# Reading a minibinder's interface with a bacterial cytoplasmic protein

The target, a bacterial cytoplasmic protein or possibly one domain of it: MSGPILSVKFFQTEAGNEPVRDILRDLPPEDRKIIGTDIKEVQFGWPLGMPLVRKIEKDLWEVRSHLERRIFRVLYTVVDNQMVLLHAFIKKSQGTPRHDLEIARTRKNKL

The starting minibinder, 87 residues long: MDAIERRILELMEKYPGYRDAIRNFLRALREARRSGSATDADMMRKFFPLRRAAYDDPKAVRDGVDLFYMTFKPADERSELGFLWLQ

Predicted complex (target, then binder):
């Protein structure tokens, strides 16, 4: 197997914005490198599970990146061998907050 | 011995608990260089067991991520995620 199993795509709003790309760009470089390596592992090892990936529900997964002081989460779906990054946020509590899930579901349903 | 191999040997000393995983990556790297036939994708797949072993260890994860990008930076800079490496 010579290439990744999944390509990466950022969800794009109707206005042309890419919210996940913007969130990642604003992170410190050391955090971006950790998240980037974690996403690469998903691209090359799909499918996979805990601890790196949690399946939330049908067609919705999250990447769990351990940053030095916090857990960063990227919600994604898989469509036609594309890992589509839907939403990103910092964990404040156990589980995935309802608000963040609703954002990801809404974006997934527009694909 | 080049800088990447020197760093790997340093990490084997620094992290005795991950020595076997680190050694497996070094072996794969040397074989790929000797043969000339392994792709960057093949080598990335050989790296990920090392990263998974240290998943919950913040210090080892940071050193592992630095090694990953030291090893694969040219190939990754042209990817969709290349912007993650900008300072």
């Amino acid at each position: 197997m010579s290439g990744p199993i999944l390509s990466v795509k950022f969800f794009q709003t109707e206005a042309g914005n890419e919210p996940v790309r913007d969130i990642l760009r604003d992170l410190p470089p050391e955090d971006r490198k950790i998240i980037g390596t974690d996403i690469k592992e998903v691209q090359f090892g799909w499918p996979l599970g805990m601890p790196l990936v949690r399946k939330i529900e049908k067609d919705l997964w999250e990447v769990r990146s351990h940053l030095e002081r916090r857990i960063f989460r990227v919600l994604y779906t898989v469509v036609d061998n594309q890992m589509v990054l839907l939403h990103a946020f910092i964990k404040k509590s156990q589980g995935t907050p309802r608000h963040d899930l609703e954002i990801a579901r809404t974006r997934k349903n527009k694909l | 011995m080049d800088a990447i191999e020197r760093r790997i040997l340093e990490l084997m000393e620094k992290y005795p608990g991950y020595r076997d995983a680190i050694r497996n990556f070094l072996r794969a790297l040397r074989e790929a260089r000797r043969s000339g036939s392994a792709t960057d994708a093949d080598m990335m797949r050989k790296f990920f067991p090392l990263r998974r072993a240290a998943y919950d260890d913040p210090k080892a994860v940071r050193d592992g991520v630095d090694l990953f990008y030291m090893t694969f930076k040219p190939a990754d800079e042209r990817s969709e995620l290349g912007f993650l490496w900008l300072q």

The site centres on a target helix that carries Lys33, Thr37, Lys40, Glu41 and Phe44. Nearby, target Val8, Phe10, Leu24 and Ile39 form a hydrophobic patch. The binder meets this surface with its third and fourth helices, the loop between them and its C-terminal tail.

All structures here are computed, and each effect comes from a model's assessment of the interface, not from measurement. Every candidate is built from the working design, the best so far, and compared with it. Residues belong to the binder unless marked as the target's.

## The helices and the tail

What does p.Ala41Tyr do in helix 3?

Prediction: Affinity is expected to stay about the same, and Ala41 stays. Alanine already touches target Phe44. Tyrosine also reaches target Ser2, Gly3 and Pro4, but covering this possibly mobile chain end seems to add little.

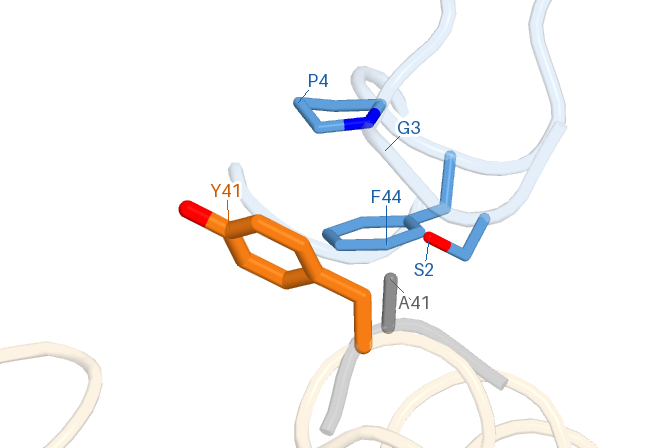
The p.Ala41Tyr mutation beside target Ser2, Gly3, Pro4 and Phe44, with the old side chain gray, the new one orange and target residues blue. Here and below, any dashes link polar atoms that lie close in one sampled model; only those that persist from model to model count as bonds in the text.

How does p.Phe68Tyr fare in helix 4?

Prediction: It is expected to reduce affinity. Phenylalanine rests against target Thr37, whereas tyrosine only grazes target Thr37 and Lys40. The added hydroxyl may keep the ring from seating well.

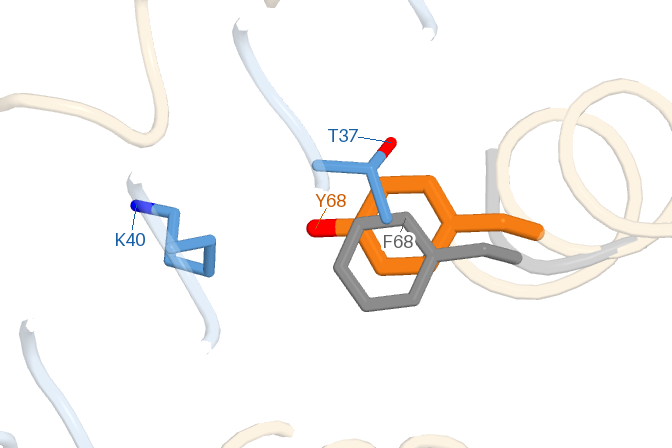
The p.Phe68Tyr mutation with target Thr37 and Lys40.

What follows from p.Leu81Ile in the tail?

Prediction: This mutation is expected to enhance affinity, and it joins the working design. Isoleucine keeps leucine's contacts with target Val8, Phe10 and Ile39 and adds target Lys40, which Phe68 and Trp85 now also touch. Branching closer to the backbone may help the tail settle.

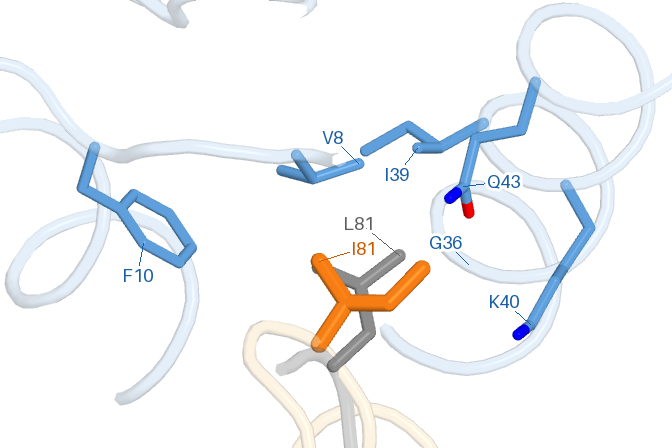
The p.Leu81Ile mutation among target Val8, Phe10, Ile39 and Lys40.

Back in helix 3, what is the effect of p.Asp42Val?

Prediction: Reduced affinity is expected. Aspartate only brushes target Ser2, and valine has no consistent partner. These contacts do not explain the loss.

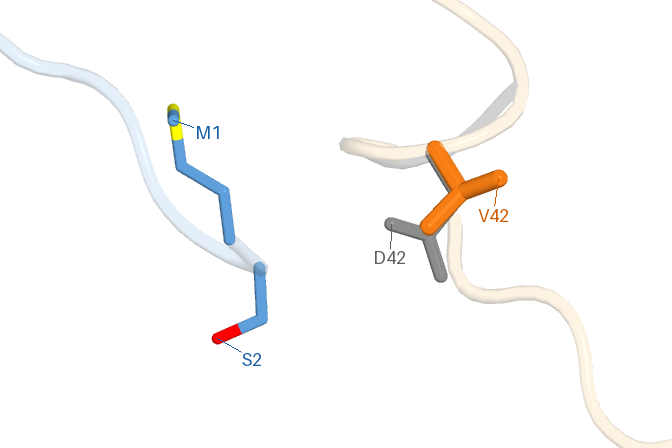
The p.Asp42Val mutation near target Met1 and Ser2.

What happens with p.Phe48His/p.Tyr55Thr/p.Tyr69Asp, spanning both helices and their connecting loop?

Prediction: The combination is expected to reduce affinity sharply. Phe48 lies against target Lys40, Glu41 and Phe44, while histidine meets target Leu48 instead. Thr55 retains target His66 but gives up tyrosine's other packing and its hydrogen bonds to the target backbone. Asp69 turns a packing contact with target Lys33 into a salt bridge. Lost aromatic surface plausibly outweighs that bridge, though the mutations cannot be separated here.

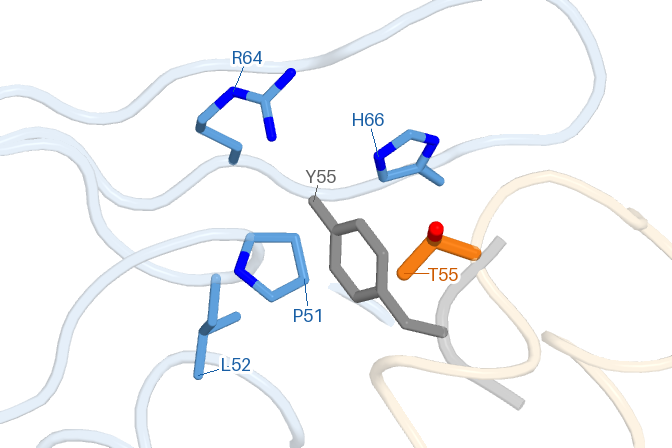
The p.Tyr55Thr mutation with target Pro51, Leu52, Arg64 and His66.

How does the tail respond to p.Leu84Gln?

Prediction: The change is expected to reduce affinity. Leucine nestles among target Leu24, Arg32 and Gly36, but glutamine merely skims target Arg21. Ile81 also loses target Val8 and Phe10, suggesting that a polar residue here unsettles its neighbours.

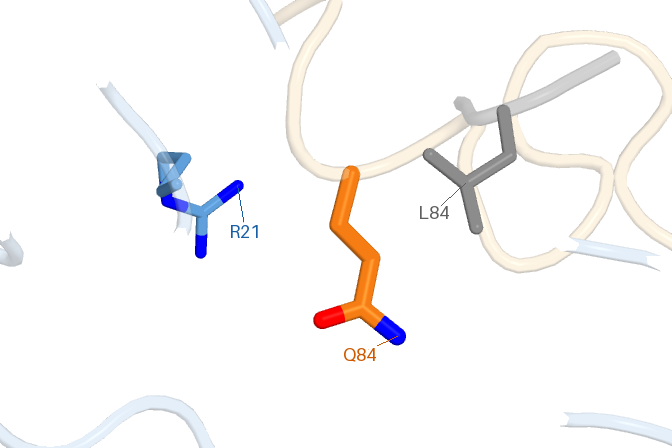
The p.Leu84Gln mutation near target Arg21, with the old binder overlaid on the new pose.

What comes of p.Phe68Tyr/p.Ile81Gln/p.Trp85Asp, in helix 4 and the tail?

Prediction: Together they are expected to reduce affinity. Tyr68 hydrogen-bonds to target Lys40, Gln81 does so to target Gln43, and Asp85 forms a salt bridge with target Lys40. In exchange, position 81 leaves the hydrophobic patch, and tryptophan's packing against target Lys33, Gly36 and Lys40 disappears. Polar groups must shed water to pair, so the new bonds may not repay the lost packing.

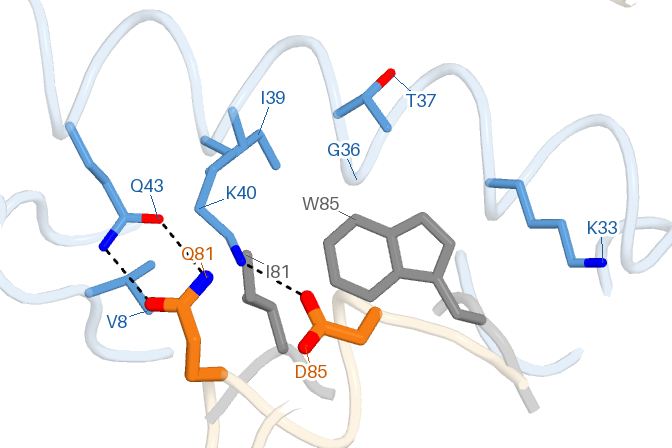
The p.Ile81Gln/p.Trp85Asp mutations with target Val8, Lys33, Ile39, Lys40 and Gln43.

## Helix 3 opposite target Glu41

What does p.Phe48Leu do?

Prediction: A large reduction in affinity is expected. Of the ring's partners, target Lys40, Glu41 and Phe44, leucine keeps only the glutamate. Being hydrophobic appears insufficient here, and the breadth of the phenyl ring probably matters.

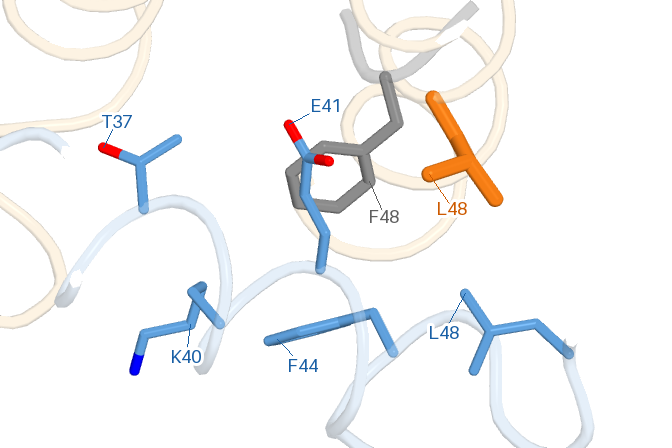
The p.Phe48Leu mutation facing target Lys40, Glu41 and Phe44.

One turn along, how does p.Arg52Phe fare?

Prediction: It is expected to reduce affinity. Arginine forms a salt bridge with target Glu41, whereas phenylalanine makes only glancing contact with target Glu41 and Leu52. A charge pair is lost, apparently with little in return.

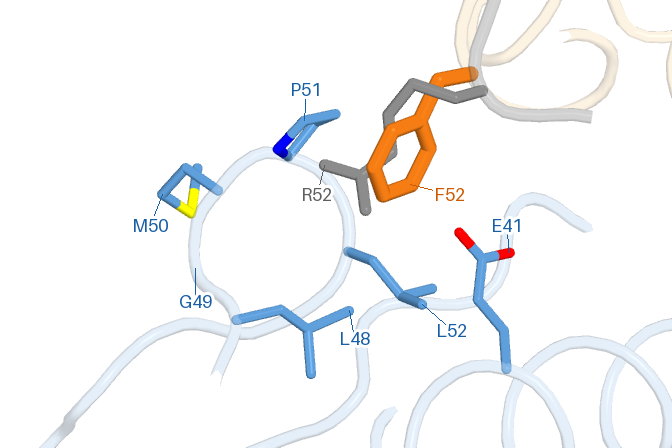
The p.Arg52Phe mutation with target Glu41, Pro51 and Leu52.

## The tail and the connecting loop

Near the tail's tip, what follows from p.Leu86Phe?

Prediction: This candidate is expected to reduce affinity greatly. The backbone of Leu86 hydrogen-bonds to target Arg32. With phenylalanine that bond is gone, and Trp85 loses target Lys33. The bulky ring may redirect the backbone.

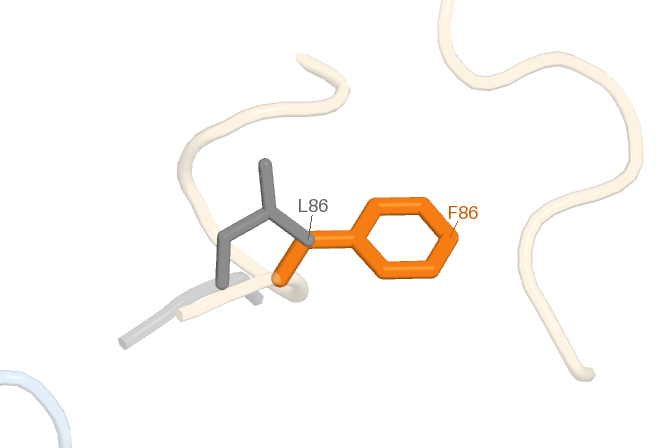
The p.Leu86Phe mutation, with no target residue close enough to draw.

What is the effect of p.Leu84Asp?

Prediction: Affinity is expected to be reduced. Aspartate abandons leucine's seat on target Leu24, Arg32 and Gly36 and only just reaches target Lys40, while Trp85 moves onto target Val8 and Phe10. As with glutamine, a polar side chain seems ill suited to that seat.

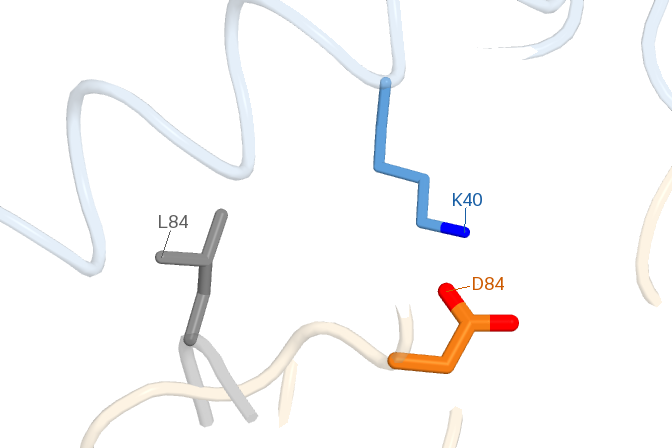
The p.Leu84Asp mutation near target Lys40, with the old binder overlaid on the new pose.

What happens with p.Arg62Lys/p.Glu80Asp/p.Leu86Lys, in helix 4 and the tail?

Prediction: Expected affinity is essentially unchanged, so the working design stands. Position 62 loosens its contact with target Glu30. Position 80 moves from target Val8 to target Phe10 and trades its salt bridge with target Arg21 for a backbone hydrogen bond. Lys86 preserves the bond to target Arg32, suggesting that backbone placement matters more there than leucine itself, although opposing effects could cancel.

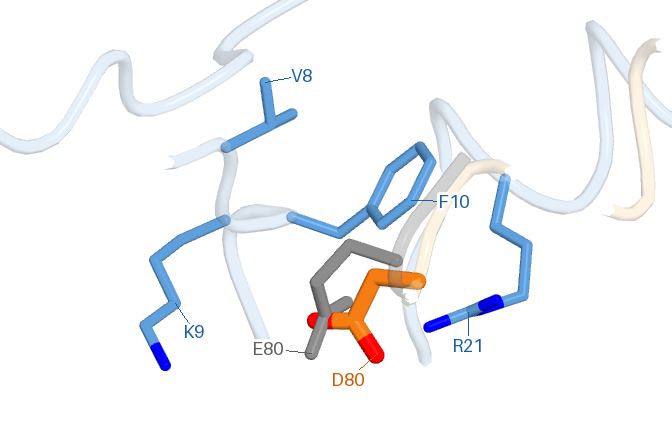
The p.Glu80Asp mutation with target Val8, Phe10 and Arg21.

How does p.Tyr55Asp/p.Val65Ala/p.Gln87Phe fare, across the connecting loop, helix 4 and the tail?

Prediction: The trio is expected to enhance affinity, and all three mutations are carried forward. Gln87 hardly engages target Pro29 and Arg32, while phenylalanine reaches into the hydrophobic patch. Ala65 keeps valine's contacts with target Lys33 and Ile34. Asp55 sheds tyrosine's hydrogen bonds and packing, retaining a faint touch on target Pro51. The binder also shifts, letting Arg52 pair with target Asp38. The new ring or the shift could account for the gain, but no mutation can be credited alone.

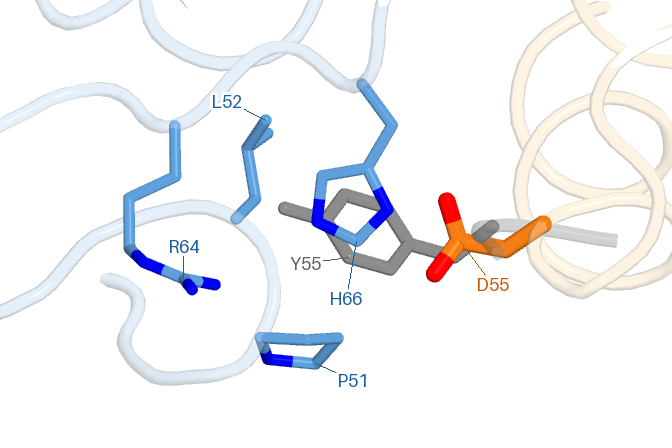
The p.Tyr55Asp mutation with target Pro51, Leu52, Arg64 and His66.

## Along helix 4

What does p.Val61Asn do?

Prediction: It is expected to reduce affinity. Valine leans on target Ile34, while asparagine instead hydrogen-bonds to the backbone of target His66. The nonpolar contact appears to be worth more.

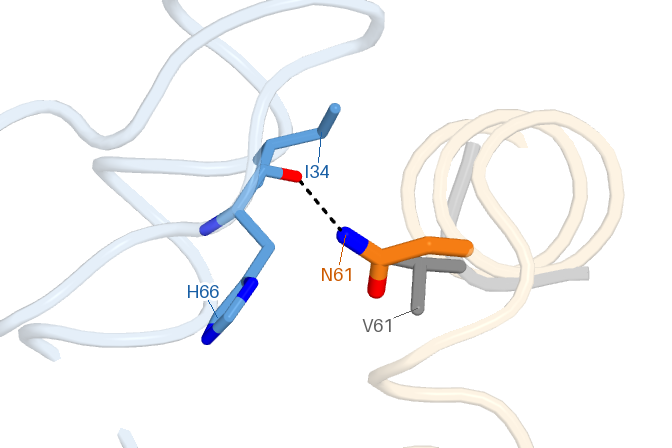
The p.Val61Asn mutation with target Ile34 and His66.

At the helix's far end, what comes of p.Asp76Leu?

Prediction: Enhanced affinity is expected, and Leu76 enters the working design. Asp76 pairs with target Lys40 in the starting design but has no lasting contact in this candidate's parent. Leucine lies against that lysine, probably along its hydrocarbon stem. Ile81 also regains target Val8 and Phe10, so a better seated tail may contribute.

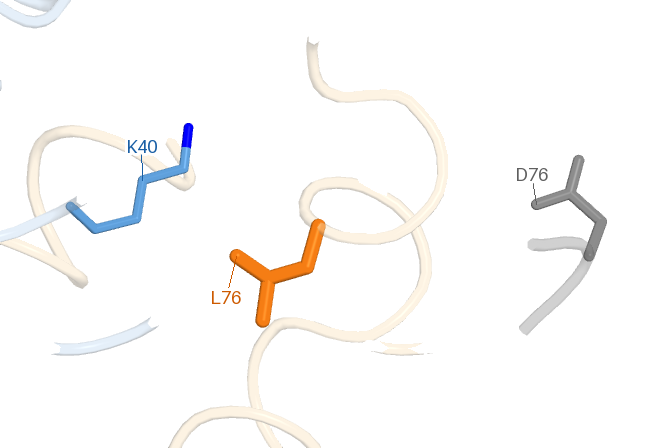
The p.Asp76Leu mutation beside target Lys40, with the old binder overlaid on the new pose.

What follows from p.Phe68Tyr/p.Ser79Asn/p.Phe87Ile, in this helix and the tail?

Prediction: The set is expected to reduce affinity markedly. Tyr68 still meets target Thr37 and Lys40, while Asn79 loses serine's light touch on that lysine. Phe87, which in the working design now rests on target Pro29 and Lys33, gives way to an isoleucine that scarcely reaches them. Ile81 loses target Val8 and Phe10. A loosened tail may add to the cost seen earlier for Tyr68 alone.

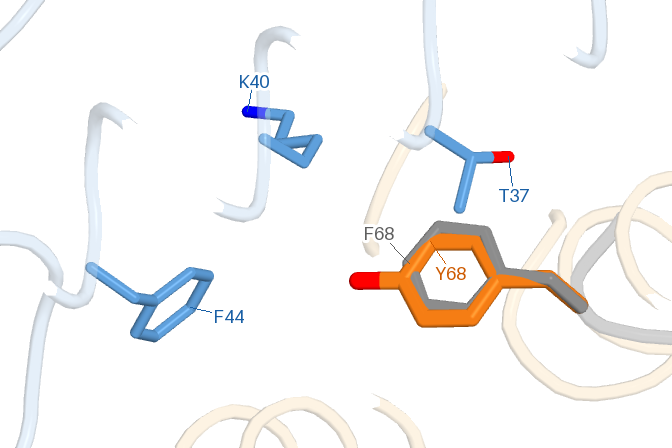
The p.Phe68Tyr mutation with target Thr37, Lys40 and Phe44.

How does p.Tyr69Lys fare?

Prediction: The swap is expected to reduce affinity. Both side chains touch target Lys33, so contact alone does not explain it. Bringing two positive charges together is a plausible cause.

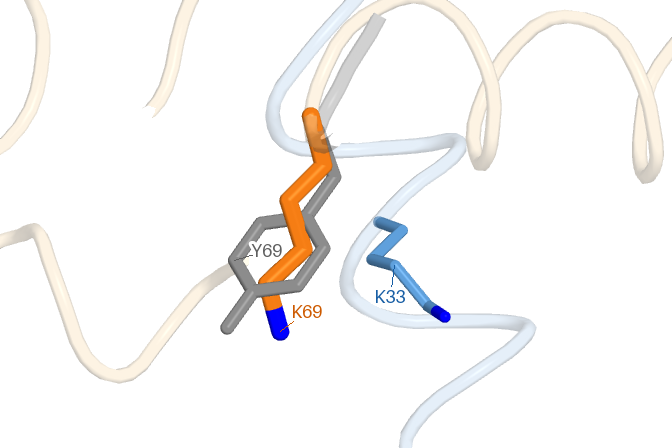
The p.Tyr69Lys mutation beside target Lys33.

## Opposite target Thr37 and Phe44

What happens with p.Thr39Gln/p.Ala41His/p.Phe68Gln, in both helices and the loop before helix 3?

Prediction: A steep reduction in affinity is expected. Gln39 loses threonine's marginal contact with target Ser2. His41 keeps target Phe44 and exchanges target Ser2 for target Gly3 and Pro4. Gln68 hydrogen-bonds to target Thr37 but no longer covers target Lys40. Losing the ring may contribute, though this candidate does not isolate it.

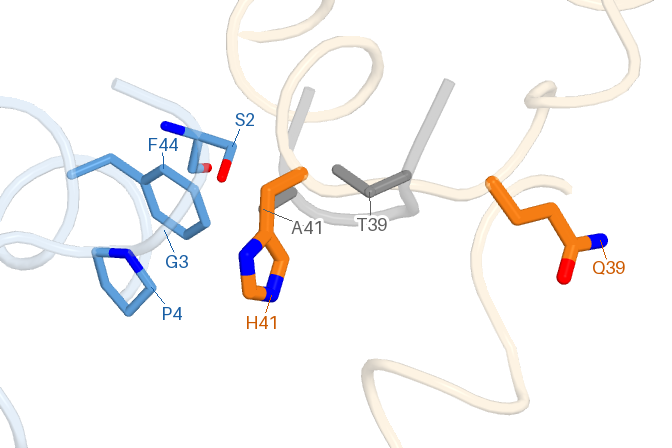
The p.Thr39Gln/p.Ala41His mutations with target Ser2, Gly3, Pro4 and Phe44.

What is the effect of p.Ala41Phe/p.Phe47Asp/p.Phe68Leu in the two helices?

Prediction: These mutations are expected to reduce affinity substantially. Beforehand, Ala41 meets target Ser2 and Phe44, Phe47 skims target Thr37, and Phe68 covers target Thr37 and Lys40. None of the replacements holds a stable contact, and the binder adopts a different pose, so the cause cannot be traced to one position.

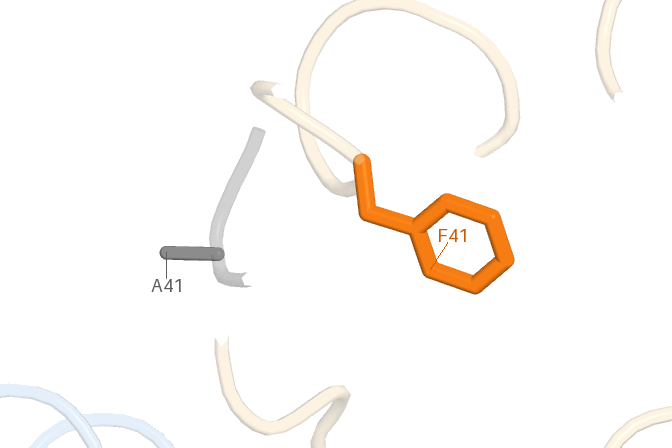
The p.Ala41Phe mutation, with the old binder overlaid on the new pose and no target residue close enough to draw.

## The whole interface

The highest-ranked design carries p.Tyr55Asp/p.Val65Ala/p.Asp76Leu/p.Leu81Ile/p.Gln87Phe. Together these mutations are expected to enhance affinity greatly over the start, and the interface is modelled with confidence.

Its sequence: MDAIERRILELMEKYPGYRDAIRNFLRALREARRSGSATDADMMRKFFPLRRAADDDPKAVRDGADLFYMTFKPALERSEIGFLWLF

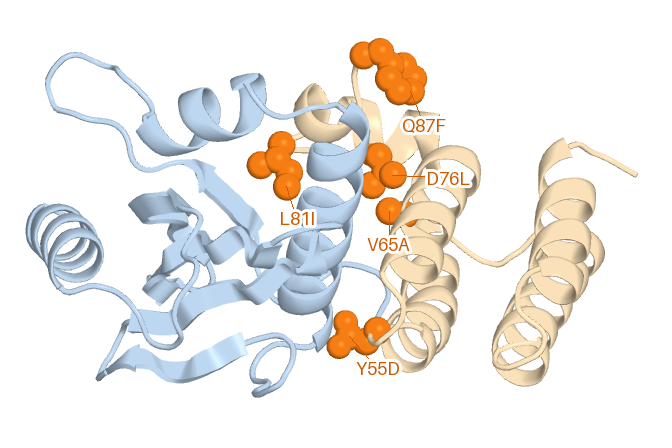
The whole final complex, with the target pale blue, the binder pale orange and side chains that differ from the start as orange spheres.

Along the target's central helix, the predictions favor phenylalanine at binder positions 48 and 68, with nonpolar Val61 against target Ile34 and Leu76 against target Lys40. Charge suits places with a complementary partner: Arg51 pairs with target Asp38, and Arg52 with target Asp38 and Glu41.

In the tail, they favor aliphatic Ile81 and Leu84 on the hydrophobic patch, alongside aromatic Phe83 and Trp85, and a residue at 86 that preserves the backbone bond to target Arg32. Asp55, Ala65 and Phe87 are supported only as a group.

The predictions argue against a smaller side chain at 48, a hydroxyl on ring 68, polar residues at 61 or 84, phenylalanine at 52 or 86, valine at 42 and lysine at 69. Above all, they favor keeping well-fitted nonpolar contacts over trading them for new hydrogen bonds or salt bridges.